The target is a protein-glutamate methylesterase, or possibly one domain of it, from a Moraxellaceae bacterium. Its site combines two helical stretches with neighbouring loops.

Target sequence: MARRRVAADPAYSVLAIGASWGGVEALSRFVATLPATWSLPVIIVQHQHATSGTALERILSRQTVLEVIDVNDKQVIESGKIYIAPANYHLLVENDKSFSLSTDAPVNFSRPSIDVTFGSIVDVYAGKCIGVLLTGANEDGVEGMKRIHECGGFTVAQNPDEAEVPTMPAAAIAAGVVDRIACLNEIVPIIIKQLSDGKE

Starting design, a 76-residue minibinder: QEDEDEDDEELEENGEKMFEAYEEMLKEVKENPYVSEKDQEDVYNALYMMKYLFDEEETKKVKEIYDEVMDIAKKQ

Computed backbone of the complex, before any changes:
């Protein structure tokens, strides 16, 4: 039986990333740092205009050898793939480790919303998730980071001095829910070390 | 092969020139008191998607988003 070898610490099962204003550049640089051997599924929530289509998927696909997928409803979550919450939908994770798309959950949020997706991830993965919050202009993602942190997950915020717009990472830092503050090029090394060391 | 090198260099120059022109568009949007922060963000992110993809479709999307945003602001 051919299986993908698990190189990462089993303490974590998913990497979640949120961004808004300035996120296209930040995410491009971030995914370029992921090694070809990366094993966790990566779930990206970037605020997008409803008409953006698959532009972000196409951009990020050029920056990495890992498969980048603009998510379809009921798609199964697989190791080592990068998943993008599609424009004009909320991205949810289901208990069977598949995705679902929703237009009703936000009640008044942007679609996609970082908090909606991160909350859904925590509902399924509990403390087995790593949350990363990058550049952005509002506090979407702060509550999601809080939930990850409080469940024993690992949280990283982009250094606000580096961020195109510091508001989003700074709000998470001020809320006391960030384990590490780092510039873009150091986040993946920090996560790799955390995967190796585990929670102890 | 010769034409490929010249085409690549021309594309890079055209992309930089186009981005610089859109910087004035973005400044206009950010300085307009009737443009919401959300609409400013949408123009900014669309511009960067166009920068990375640099094709006619994304250029058109940036223009359409900008025009929509500015039309809404004019009605305020």
């Amino acid at each position: 039986m051919a299986r993908r070898r698990v190189a990462a610490d089993p303490a974590y099962s998913v990497l979640a990333i949120g961004a808004s204003w300035g996120g296209v550049e930040a995410l491009s640089r971030f995914v370029a740092t992921l090694p070809a051997t990366w094993s966790l599924p990566v779930i990206i929530v970037q605020h997008q205009h409803a008409t953006s289509g698959t532009a972000l998927e196409r951009i990020l696909s050029r920056q990495t050898v890992l498969e980048v997928i603009d998510v379809n409803d009921k798609q199964v979550i697989e190791s080592g793939k990068i998943y993008i919450a599609p424009a004009n939908y909320h991205l949810l994770v289901e208990n069977d480790k598949s995705f679902s798309l929703s237009t009703d959950a936000p009640v008044n949020f942007s679609r996609p919303s970082i908090d909606v997706t991160f909350g859904s991830i925590v509902d399924v993965y509990a403390g087995k998730c790593i949350g990363v919050l990058l550049t952005g202009a509002n506090e979407d993602g702060v509550e999601g980071m809080k939930r990850i942190h409080e469940c024993g997950g690992f949280t990283v915020a982009q250094n606000p001095d580096e961020a195109e717009v510091p508001t989003m990472p700074a709000a998470a830092i001020a809320a006391g829910v960030v384990d590490r503050i780092a510039c873009l090029n150091e986040i993946v090394p920090i996560i790799i070390k955390q995967l190796s060391d585990g929670k102890e | 092969q010769e034409d490929e090198d010249e085409d690549d260099e021309e594309l890079e120059e055209n992309g930089e020139k186009m981005f610089e022109a859109y910087e004035e568009m973005l400044k206009e949007v950010k300085e307009n008191p009737y443009v919401s922060e959300k609409d400013q963000e949408d123009v900014y992110n669309a511009l960067y998607m166009m920068k990375y993809l640099f094709d006619e479709e994304e250029t058109k999307k940036v223009k359409e988003i900008y025009d929509e945003v500015m039309d809404i602001a004019k009605k305020q």

The binder's second helix lies across the target's loop residues Trp21 and His49 and helical residues Val24, Arg58 and Ile59. All structures and outcomes here are computed, not measured.

The first trial, p.Tyr48Phe, changes a second-helix tyrosine resting against the target's Val24 and Glu25. The substitution is predicted to benefit binding and is carried forward. Phenylalanine keeps both contacts, so the hydroxyl is probably unhelpful here. Elsewhere, binder Glu10 and Leu11 engage target Arg58, and binder Asn14 bonds to target Ser52, while binder Lys30, Met49 and Asp55 release target Trp21, Ala55 and Arg58, respectively.

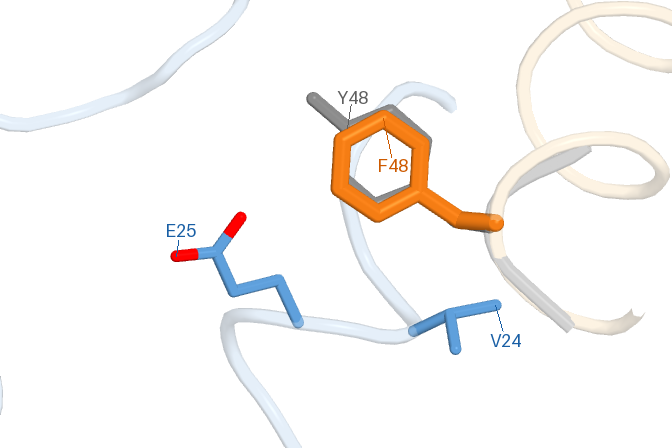
The p.Tyr48Phe site, with the old side chain gray, the new one orange, and target Val24 and Glu25 blue. Each close-up shows one of several predicted models, with close polar atoms joined by dashes; some don't hold up in repeat predictions, and the text doesn't count them.

In the first helix, p.Tyr22Phe alters a ring touching target His49. The variant is predicted to perform on par with the best design so far and is set aside. The contact survives, suggesting that the ring suffices, though binder Asn14 loses its hydrogen bond.

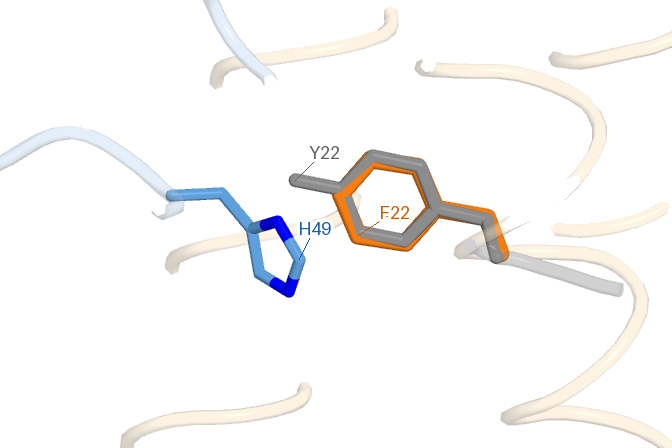
The p.Tyr22Phe site beside target His49.

Next, p.Gln40Leu replaces a second-helix glutamine lying against target Trp21. With leucine in the sequence, affinity is expected to be far lower, so glutamine stays. Leucine still touches Trp21, but binder Asn14, Met18 and Met49 lose contact with target Ser52. The branched, nonpolar side chain may shift how the binder sits.

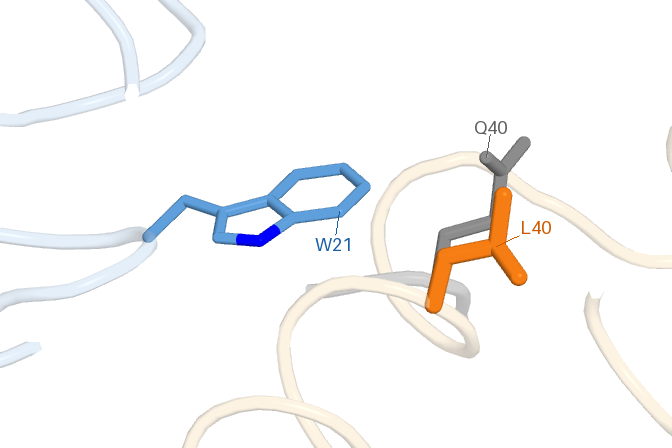
The p.Gln40Leu site beside target Trp21.

With p.Glu10Pro, the first helix gives up a glutamate salt-bridged to target Arg58. Predicted binding goes down, and the substitution is dropped. Proline makes no lasting contact, and binder Asn14 loses its hydrogen bond. Both the missing charge and proline's tendency to disrupt helices could contribute.

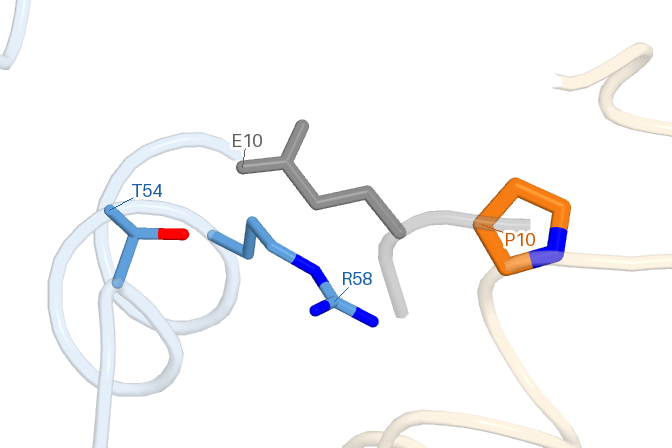
The p.Glu10Pro site with target Thr54 and Arg58.

The p.Tyr44Lys trial replaces a second-helix tyrosine that touches target Trp21, Gly22 and Glu164 and hydrogen-bonds to that glutamate. It is predicted to be highly detrimental and is discarded. The variant cannot be placed reliably on the target. Lysine could in principle pair with Glu164, but probably cannot replace the ring's broad packing surface.

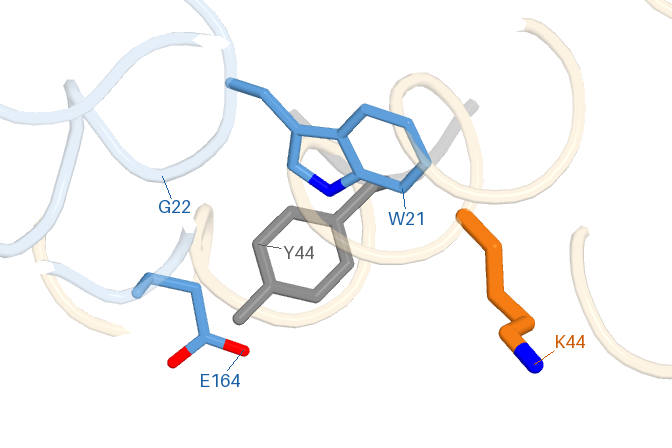
The p.Tyr44Lys variant laid onto the earlier pose, with target Trp21, Gly22 and Glu164.

Back in the first helix, p.Asn14Ile replaces the asparagine hydrogen-bonded to the backbone of target Ser52. The variant is predicted to outperform the best design so far and takes its place. Isoleucine only grazes target Ser52, Thr54, Ala55 and Arg58, while binder Tyr52 gains contact with target Glu25. These contacts hardly explain the gain, although isoleucine may suit a helix better than asparagine does.

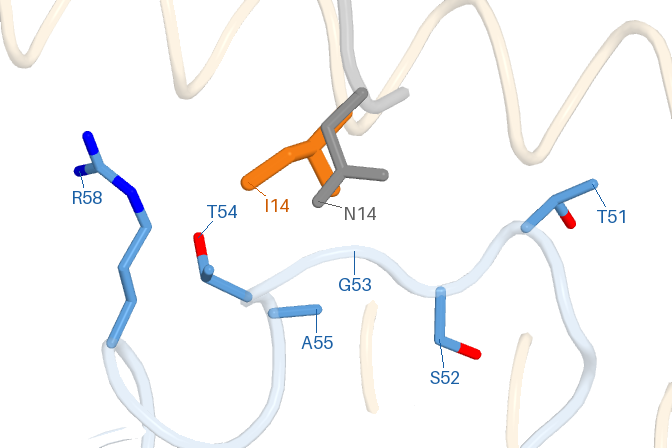
The p.Asn14Ile site with target Ser52, Thr54, Ala55 and Arg58.

The substitution p.Val43Ile enlarges a second-helix residue with no persistent target contact. Affinity is expected to be essentially unchanged, and valine stays. Isoleucine does not engage the target either, so its extra carbon presumably adds little.

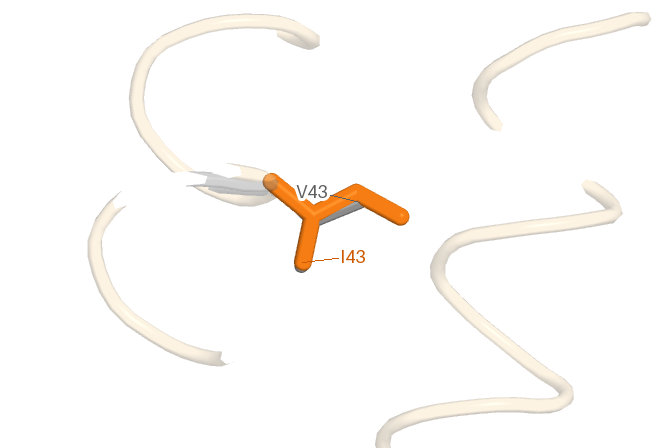
A close-up of p.Val43Ile.

Next, p.Glu28Asp shortens a first-helix acid that has no regular partner on the target. Modelled binding stays put, and glutamate is retained. Aspartate likewise finds no partner and preserves the charge, which probably explains the tolerance.

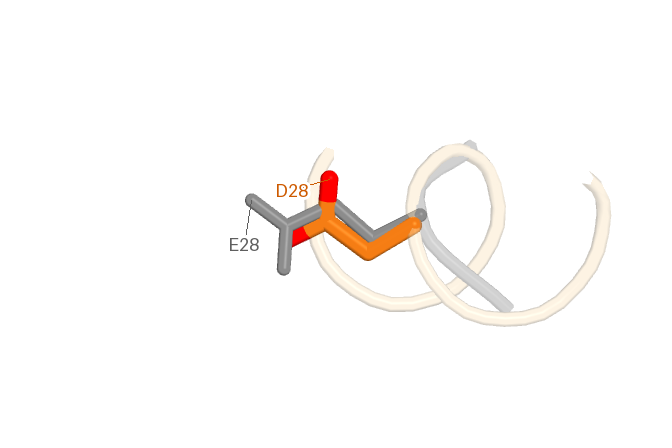
A close-up of p.Glu28Asp.

A charge reversal, p.Glu9Lys, alters another first-helix residue without a stable target contact. It is predicted to be neutral and is not adopted. Lysine also stays unengaged, suggesting that charge matters little here, even beside the binder's salt-bridging Glu10.

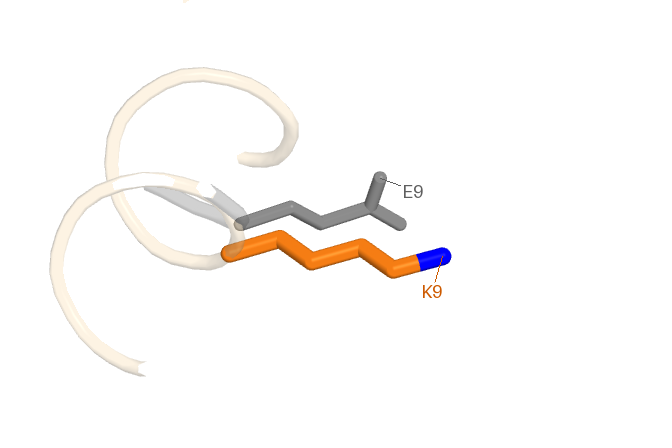
A close-up of p.Glu9Lys.

Farther along that helix, p.Glu31Lys reverses a glutamate that also has no hold on the target. The variant is predicted to roughly match the best design so far, which stands. Lysine gains no lasting contact, probably because it lies outside the interface.

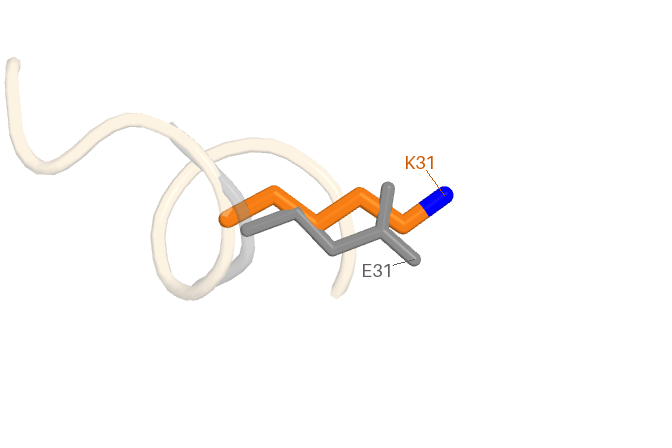
A close-up of p.Glu31Lys.

In the third helix, p.Met70Pro replaces a methionine leaning on target Trp21. With proline there, expected affinity is far lower, and methionine stays. No dependable bound arrangement emerges. Proline lacks the backbone hydrogen that helical bonding needs, so the fold may suffer, but this trial cannot separate that from losing the methionine contact.

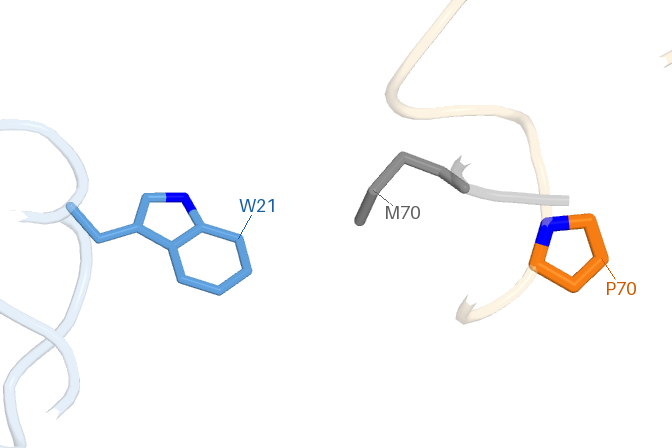
The p.Met70Pro variant laid onto the earlier pose, with target Trp21.

The p.Met49Ala trial trims a second-helix side chain nestled against target Val24, Ser52 and Ile59. Predicted binding falls sharply, and the substitution is rejected. Alanine scarcely reaches Val24 and Ile59, and binder Glu37 loses target Trp21. The small methyl group probably leaves this largely hydrophobic patch underfilled.

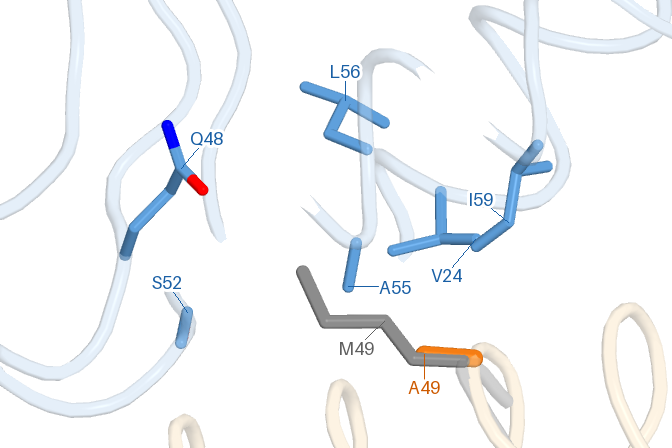
The p.Met49Ala site with target residues including Val24, Ser52 and Ile59.

In the same helix, p.Glu37Asp shortens a glutamate touching target Trp21 and Ala137. The predicted effect is neutral, so glutamate remains. Aspartate merely brushes Trp21, suggesting that close packing from this position is dispensable.

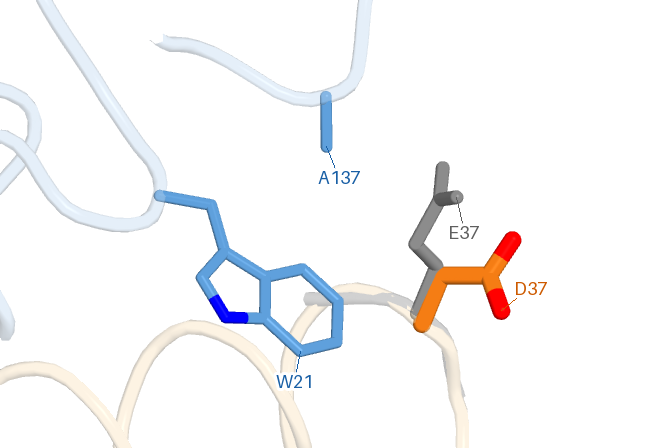
The p.Glu37Asp site with target Trp21 and Ala137.

The substitution p.Ile14Tyr revisits the isoleucine that skims target Ser52, Thr54, Ala55 and Arg58. The variant is predicted to perform worse than the best design so far, and isoleucine stays. Tyrosine holds no steady contact, while binder Glu37 and Tyr52 lose their packing against target Trp21 and Glu25, respectively. The ring may be too bulky to settle here.

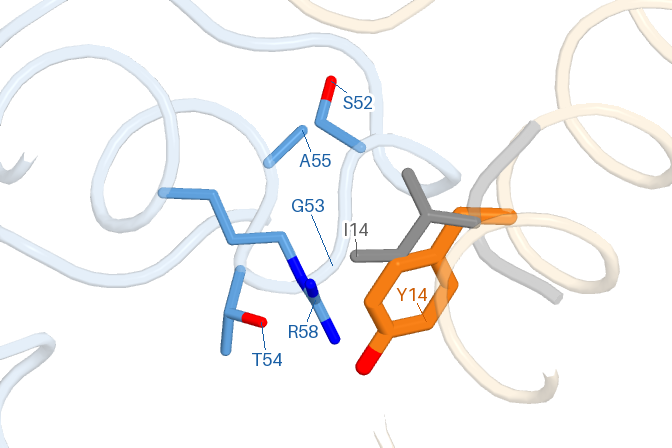
The p.Ile14Tyr site with target Ser52, Thr54, Ala55 and Arg58.

With p.Tyr44Phe, the ring against target Trp21, Gly22 and Glu164 loses the hydroxyl that bonds to Glu164. Expected affinity is about the same, and tyrosine is kept. Phenylalanine preserves the packing without the hydrogen bond. Read alongside the lysine trial, this suggests that the ring is what matters.

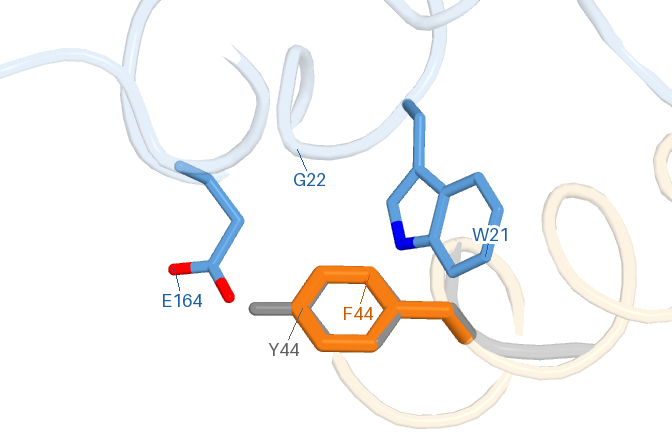
The p.Tyr44Phe site with target Trp21, Gly22 and Glu164.

The p.Leu11Tyr trial enlarges a first-helix leucine resting on target Arg58. Computed binding goes down, so leucine remains. Tyrosine keeps that contact and both touches and hydrogen-bonds to target Arg62, but binder Glu37 loses target Trp21. The contacts do not readily explain the decline, though the larger ring may nudge the binder out of position.

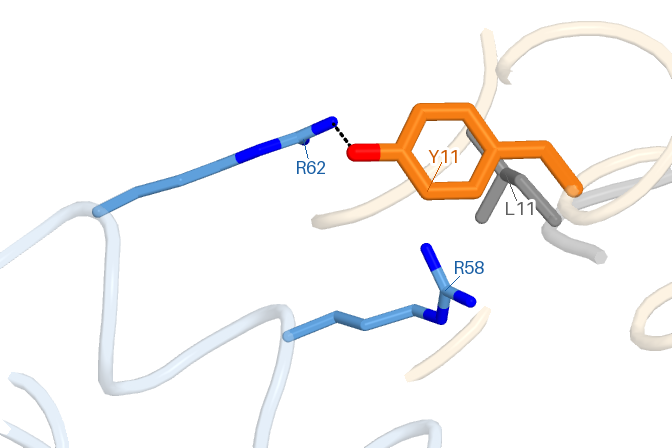
The p.Leu11Tyr site with target Arg58 and Arg62.

The best design overall carries p.Asn14Ile+p.Tyr48Phe. It is predicted to bind far better than the starting design, and its interface is modelled with confidence.

Final sequence: QEDEDEDDEELEEIGEKMFEAYEEMLKEVKENPYVSEKDQEDVYNALFMMKYLFDEEETKKVKEIYDEVMDIAKKQ

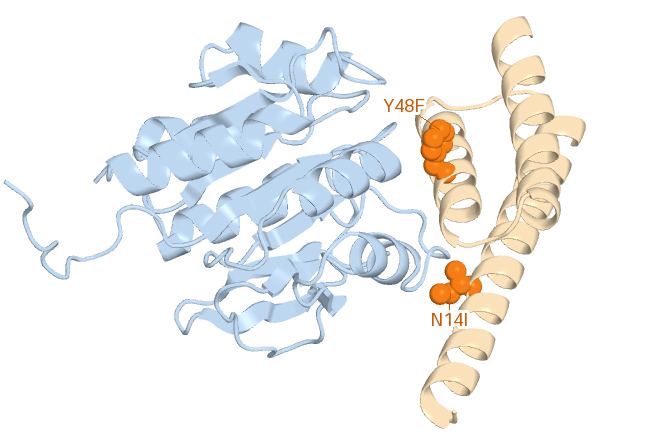
The final complex, target pale blue and binder pale orange, with the side chains from p.Asn14Ile+p.Tyr48Phe as orange spheres.

Against this target, the predictions favor an interface centred on the binder's second helix. They call for an aromatic ring at position 44 against target Trp21, Gly22 and Glu164, phenylalanine over tyrosine at 48 beside target Val24 and Glu25, and a long hydrophobic side chain such as methionine at 49 against target Val24 and Ile59. Beside target Trp21, they prefer glutamine to leucine at binder position 40. The binder's Glu41, Asn45, Tyr52 and Leu53 also line the interface, but their importance is untested.

On the binder's flanking helices, the predictions favor Glu10 and Leu11 against target Arg58, isoleucine over asparagine or tyrosine at 14, and Met70 against target Trp21. They disfavor proline at binder positions 10 and 70, tyrosine at 11, lysine at 44 and alanine at 49. The substitutions tried away from the interface make little difference, and preserving the central packing appears to matter more than adding hydrogen bonds.